The target is an HNH nuclease domain-containing protein: MASTEEDVAYFKRLFRYEGGTLIRKVTTSSRALAGDSVGCENNAGYLQVSVKSKPLYVHRIIWEMHNGPIPEGMEIDHINQVRTDNRIENLRLVSHQGNLKKPIDEQWQY

We start from this nanobody: QVQLQESGGGLVQAGGSLRLSCAASGNILSINRMGWYRQAPGKERELVASILYAGDTKYADSVKGRFTISRDNAKNTVYLQMNSLKPEDTAVYYCAAEAYVLPSSGGNYAELRTYWGQGTQVTVSS

Here is the predicted structure of the unmutated complex.
Amino acid sequence: MASTEEDVAYFKRLFRYEGGTLIRKVTTSSRALAGDSVGCENNAGYLQVSVKSKPLYVHRIIWEMHNGPIPEGMEIDHINQVRTDNRIENLRLVSHQGNLKKPIDEQWQY
Amino acid sequence: QVQLQESGGGLVQAGGSLRLSCAASGNILSINRMGWYRQAPGKERELVASILYAGDTKYADSVKGRFTISRDNAKNTVYLQMNSLKPEDTAVYYCAAEAYVLPSSGGNYAELRTYWGQGTQVTVSS
């Protein structure tokens, strides 16, 4: 689900970036206190946080706070393939279409 | 494929003001950083000011308090408001942008590339 410029502005009000982590700037509930680090690991090994009752990926929020809304058809990938290493320098913008074009035989050549 | 269009340079008396603008166009996915560099005759090019998408700014010490950088993310445009200009601000001012682009070779990863404008002359007379 694509973020808007308003969504990114809201993220910057909620969070500050610190060395691959997000830190809450404001208290939004008894379980979401200012000063808390952000994110719980999901089944696929990514960190997630609930924002306005929607589960969002921490690495996507980090990238968008630095670069603006993720463009349509693009995804954010971890360069070192460590899904919890969300330092901005470990995140890259990748084409969604390119990931779907590779046949199984080409995958074996990596 | 990415072009930077600068405007707003010219001749001004000391103590005066100028506002530079620079718009980025082309196959741009997003712009991480925009900024201004300047080069006076016989000197190396130096950073004047830069601004990240999130609004974080950096200024050369020689311009702090006099120059203000801002950007309009929707227009991919950066501005430099130059107040209290001094003869030592005389230089060619270059717009720069770090932008994500897709390579024309069909690669799957966006590349972060730096682009430069052709420069605009700012001359401050005493």

Every structure and outcome here is a model's prediction, not an experimental result.

Our first mutant is Y100L, in CDR3, where the tyrosine rests against target Trp63, Asn67 and Leu93. The Y100L variant is predicted to lose affinity, so the starting design remains the current lead. No reliable pose emerges, but leucine probably covers this patch less well than an aromatic ring.

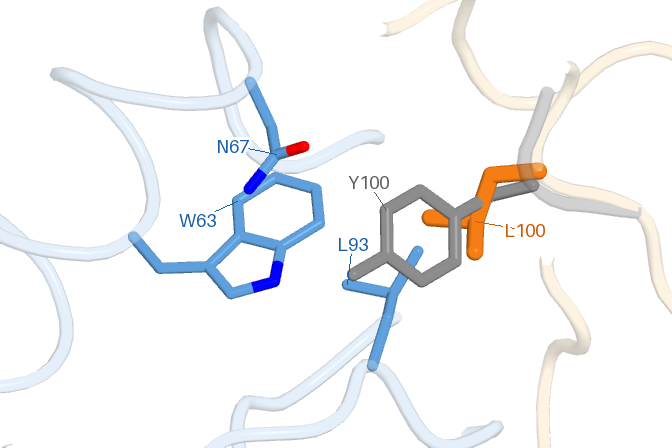
Y100L beside target Trp63, Asn67 and Leu93, with the old side chain gray, the new one orange and target residues blue. Throughout, dashed lines are the polar contacts of just the one model drawn; the text counts only contacts that most of the models share.

Next is Y53K/Y109S. Tyr53 in CDR2 hydrogen-bonds to target Glu5 and lies along His66, Asn67 and Gly68; Tyr109 in CDR3 hydrogen-bonds to target Arg92 and covers Val94. Binding-wise, the variant is predicted to be impaired. Its placement is uncertain, and losing either ring could be responsible.

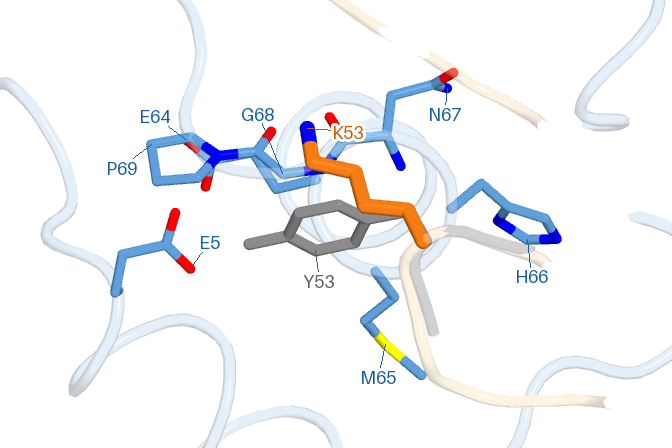
Y53K, overlaid on the earlier pose, near target Glu5, His66, Asn67 and Gly68.

Y53Q changes that CDR2 tyrosine alone. Owing to Y53Q, the modelled complex weakens. We get no dependable pose, but since glutamine can still hydrogen-bond, the ring's packing may be what matters.

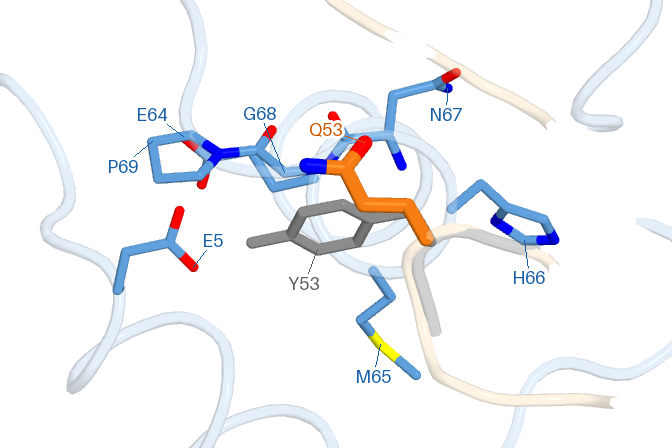
Y53Q, overlaid on the earlier pose, near target Glu5, His66, Asn67 and Gly68.

Let's talk about Y100K, back at the ring facing target Trp63, Asn67 and Leu93. It is predicted to hurt binding. The pose is unresolved; a flexible, charged chain presumably suits this partly hydrophobic patch poorly.

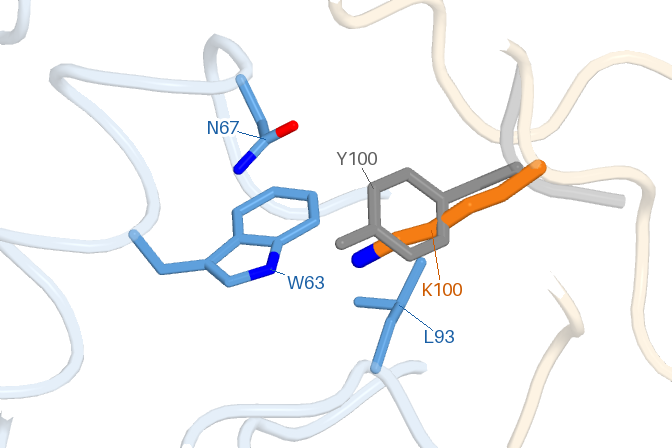
Y100K, overlaid on the earlier pose, beside target Trp63, Asn67 and Leu93.

Now take S30I/N108Y. Ser30 in CDR1 only grazes target Trp63 and Asn67, while Asn108 in CDR3 pairs backbones with target Ser95 and touches Gly98. The binder bearing S30I/N108Y is predicted to engage the target far more tightly, and becomes the current lead.

Ile30 settles against target Gly68, Pro69 and Pro71, while Tyr108 repeats the asparagine's contacts. Elsewhere, binder Leu29 moves from target Leu93 to Met74. Binder Asn73 and Tyr100 gain hydrogen bonds to target Glu5 and Asn67 respectively, and binder Tyr53 and Tyr109 lose theirs. Hydrophobic packing against the prolines is a plausible explanation, though this mutant cannot separate the two substitutions.

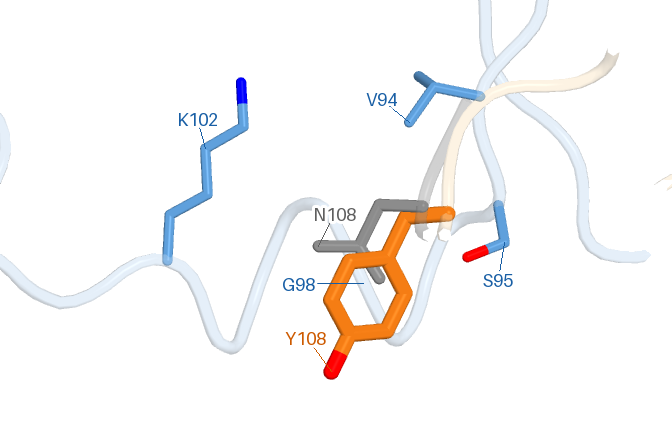
N108Y beside target Val94, Ser95 and Gly98.

L29Q/D56G alters the CDR1 leucine on target Met74 and the CDR2 aspartate salt-bridged to target Lys12. Bearing these substitutions, the binder is expected to bind far less strongly. It cannot be placed reliably, and the cost may lie in the hydrophobic contact, the charge pair or both.

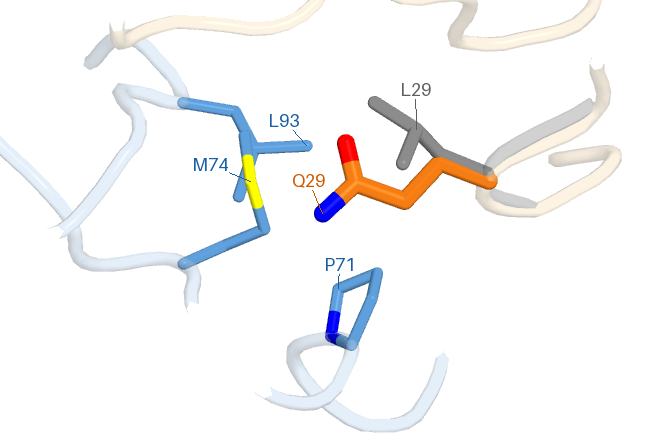
L29Q, overlaid on the earlier pose, near target Pro71, Met74 and Leu93.

N32R replaces a CDR1 asparagine that leans on target Asn67. The N32R variant is predicted to gain a great deal of affinity, so the current lead now carries S30I/N32R/N108Y. Arginine keeps that contact and adds hydrogen bonds to target Asn67 and the backbone of His66. Its length and donor-rich tip probably let it reach acceptors at the end of this helix.

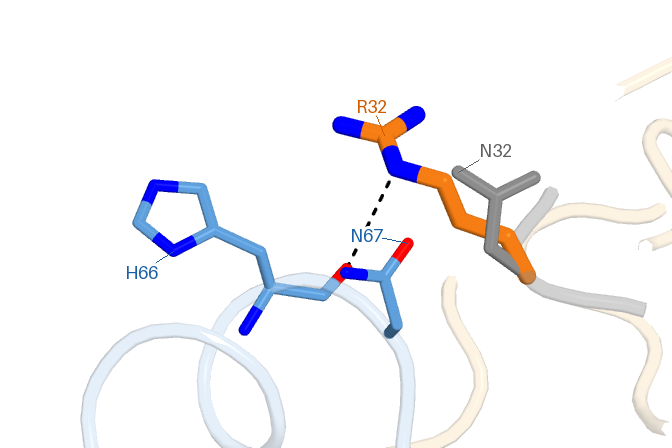
N32R beside target His66 and Asn67.

Y109D swaps out the CDR3 ring lying on target Arg92 and Val94. In the prediction, binding is impaired. Aspartate forms a salt bridge with Arg92 but gives up Val94, and the charge pair apparently fails to repay the lost packing.

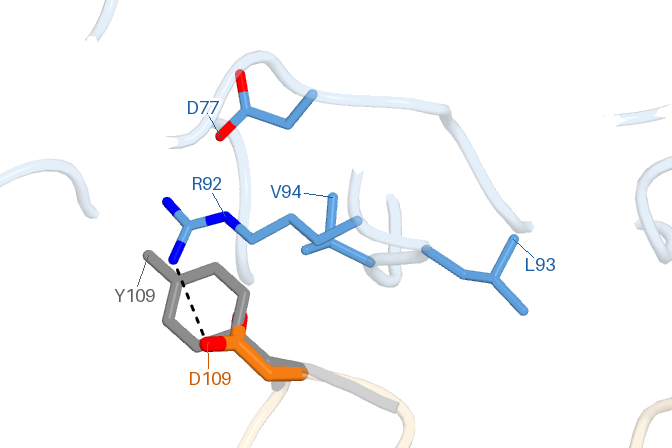
Y109D beside target Asp77, Arg92 and Val94.

R32H/Y100W changes two residues hydrogen-bonded to target Asn67. Owing to this pair, the modelled complex weakens. Histidine keeps the bonds to target His66 and Asn67, and tryptophan keeps the tyrosine's contacts, while target Glu5 trades binder Asn73 for Tyr53. Such similar contacts don't explain the loss.

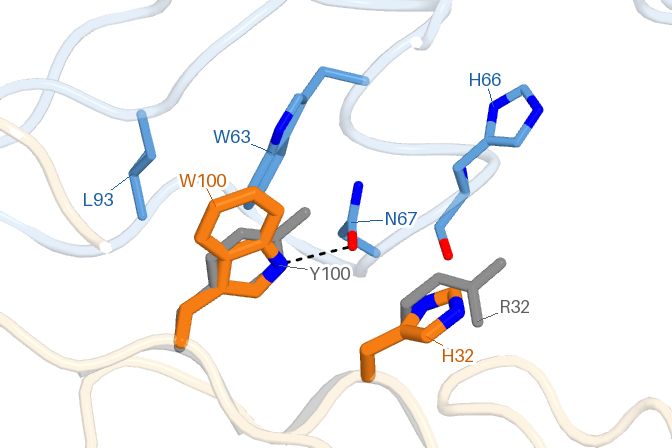
R32H/Y100W beside target Trp63, His66, Asn67 and Leu93.

Let's talk about Y100R, again at the tyrosine spanning target Trp63, Asn67 and Leu93. It is predicted to hurt binding badly. No trustworthy pose results, but as with lysine, a charged chain seems a poor replacement for the ring.

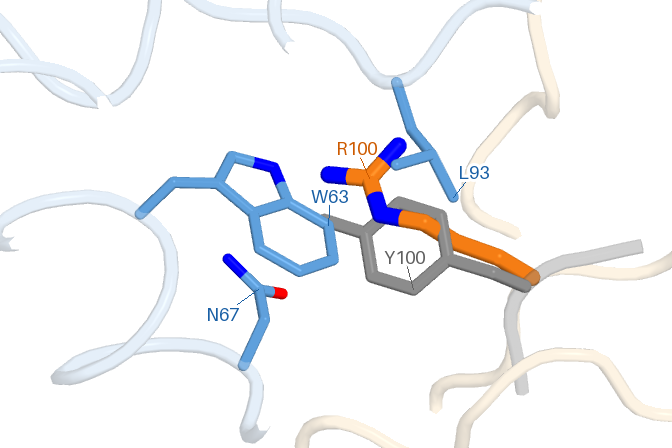
Y100R beside target Trp63, Asn67 and Leu93.

L29T/Y100F shortens the leucine on target Met74 and removes the hydroxyl from the tyrosine bonded to target Asn67. The binder bearing both is predicted to engage far less tightly than the current lead. Thr29 merely brushes target Pro71 and Leu93, and Phe100 keeps the packing without the hydrogen bond. Either loss could matter, even though binder Tyr109 regains its bond to target Arg92.

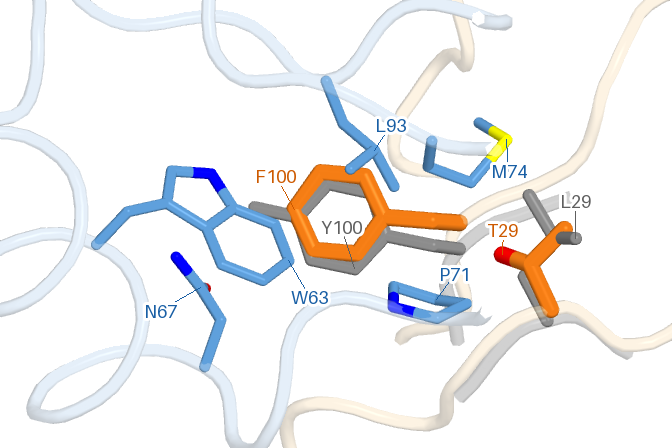
L29T/Y100F among target Trp63, Asn67, Pro71, Met74 and Leu93.

Y109S/A110D changes CDR3 neighbours: the tyrosine on target Arg92 and Val94, and an alanine that nestles against target Leu93 and pairs with its backbone. Bearing these substitutions, the binder is expected to bind far less strongly. The pose is uncertain, but removing a ring and pressing a charge against leucine could both be costly.

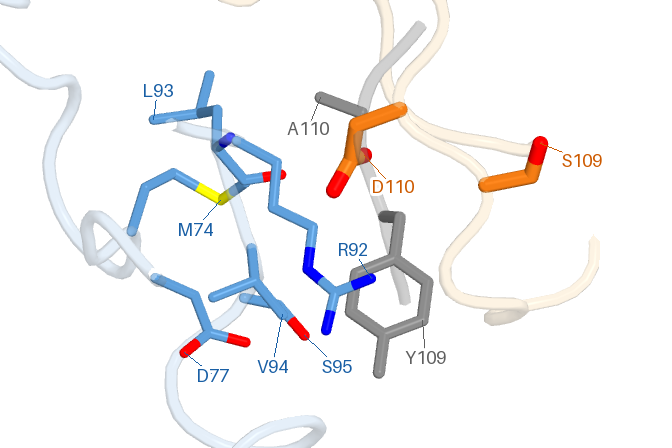
Y109S/A110D, overlaid on the earlier pose, along target Arg92, Leu93 and Val94.

R32N/Y100S returns to the arginine and tyrosine that share target Asn67. This variant is predicted to lose a great deal of affinity. It has no dependable pose, but it undoes the favourable N32R, and serine is probably too small to cover target Trp63 and Leu93.

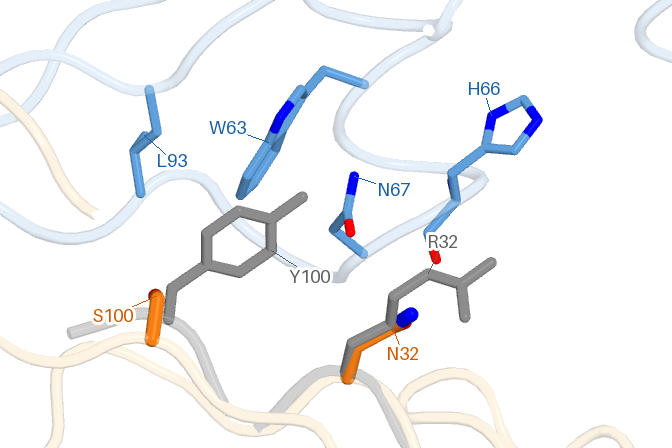
R32N/Y100S, overlaid on the earlier pose, near target Trp63, His66, Asn67 and Leu93.

Y108S trims the CDR3 residue that pairs with target Ser95 and touches Gly98. Binding-wise, the variant is predicted to be about unchanged, and the current lead keeps tyrosine. Serine makes the same contacts, so the ring seems dispensable, which suggests that binder Ile30 drove the gain from S30I/N108Y.

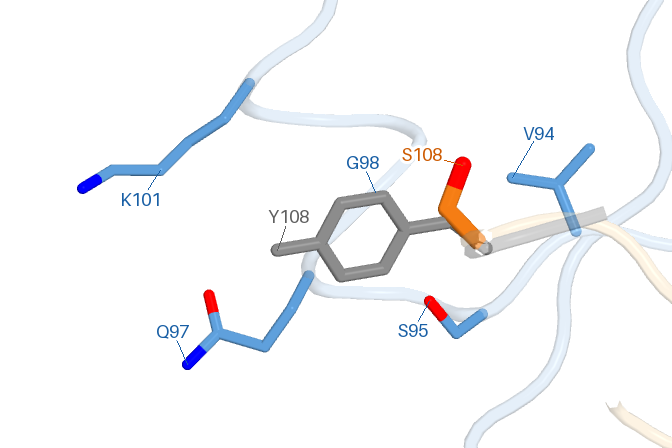
Y108S beside target Val94, Ser95 and Gly98.

L102V/Y108M changes that same tyrosine and a CDR3 leucine that skims target Met74. Owing to L102V/Y108M, the modelled complex weakens. Val102 lightly touches target Leu100, Lys101 and Lys102, while Met108 keeps the backbone bond and leans on target Val94. Binder Gly107 gains a backbone bond to target Leu100, but binder Leu29 and Asn73 lose their contacts. The binder may be settling into a less favourable position.

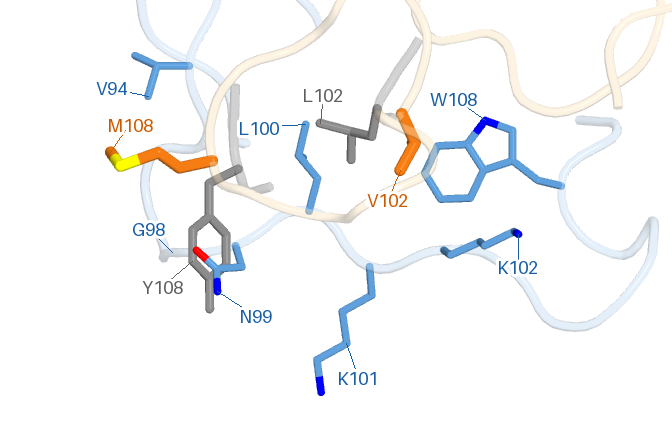
L102V/Y108M near target Val94, Gly98, Leu100 and Lys101, with the old binder overlaid on the new pose.

Let's talk about I30V/Y108E, at the isoleucine on target Gly68, Pro69 and Pro71 and the tyrosine on target Ser95 and Gly98. It is predicted to hurt binding severely. Val30 touches target Trp63 and Pro71, and Glu108 retains only the backbone bond. Despite some new contacts elsewhere, binder Leu29 leaves target Met74, and binder Asn73 and Tyr100 lose their hydrogen bonds. Reduced loop coverage, the new charge or both may be responsible.

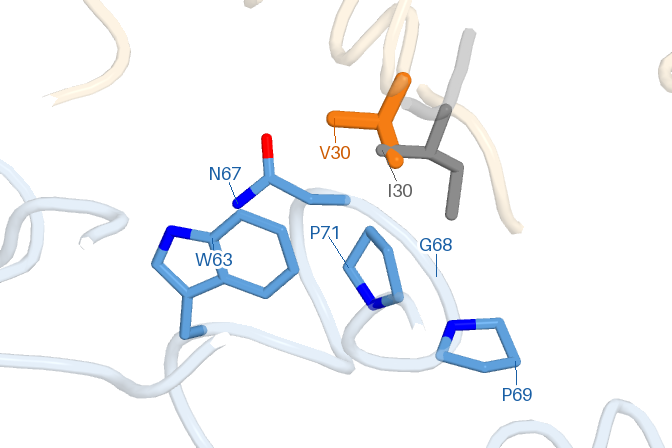
I30V near target Trp63, Gly68, Pro69 and Pro71.

I31T/A54V changes a CDR1 isoleucine that grazes target Asn67 and a CDR2 alanine against target Lys12. The binder bearing both is predicted to engage about as tightly as the current lead, and neither is kept. Thr31 makes no lasting contact, while Val54 stays on Lys12 and bonds to it through its own backbone. Binder Tyr53 and Tyr108 add contacts, but binder Ile30 loses target Pro69, so the changes may cancel.

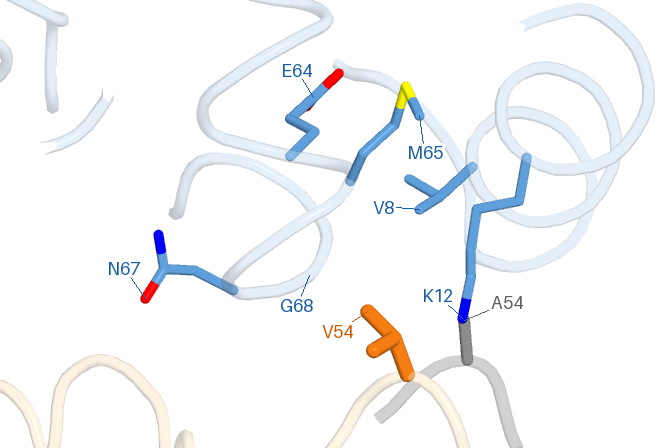
A54V near target Val8, Lys12 and Asn67.

The best design overall carries S30I/N32R/N108Y and is predicted to bind far more strongly than the start: QVQLQESGGGLVQAGGSLRLSCAASGNILIIRRMGWYRQAPGKERELVASILYAGDTKYADSVKGRFTISRDNAKNTVYLQMNSLKPEDTAVYYCAAEAYVLPSSGGYYAELRTYWGQGTQVTVSS

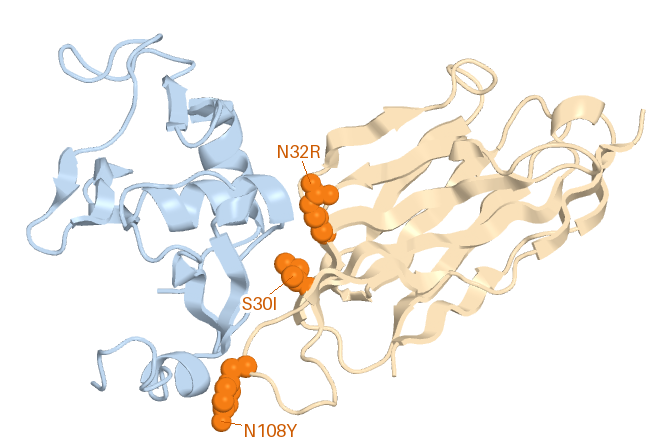
The final complex, with the target pale blue, the binder pale orange and side chains that differ from the start as orange spheres.

So what does this target want? In CDR1, the predictions favour arginine at 32, donating hydrogen bonds to target His66 and Asn67. They also appear to favour hydrophobic Ile30 on the target's proline-containing loop and Leu29 on its Met74, though both change only alongside other positions.

In CDR3, they favour Tyr100, which combines packing on target Trp63 and Leu93 with a hydrogen bond to Asn67, and Tyr109 across target Arg92 and Val94. Binder positions 108 and 110 pair with the target's backbone: serine serves about as well as tyrosine at 108, and small, uncharged alanine seems the safer choice at 110. In CDR2, they favour keeping Tyr53, and possibly the Asp56 salt bridge to target Lys12.

Above all, the predictions argue against trading the binder's tyrosines at 53, 100 and 109 for smaller or charged side chains, even where a new salt bridge is on offer.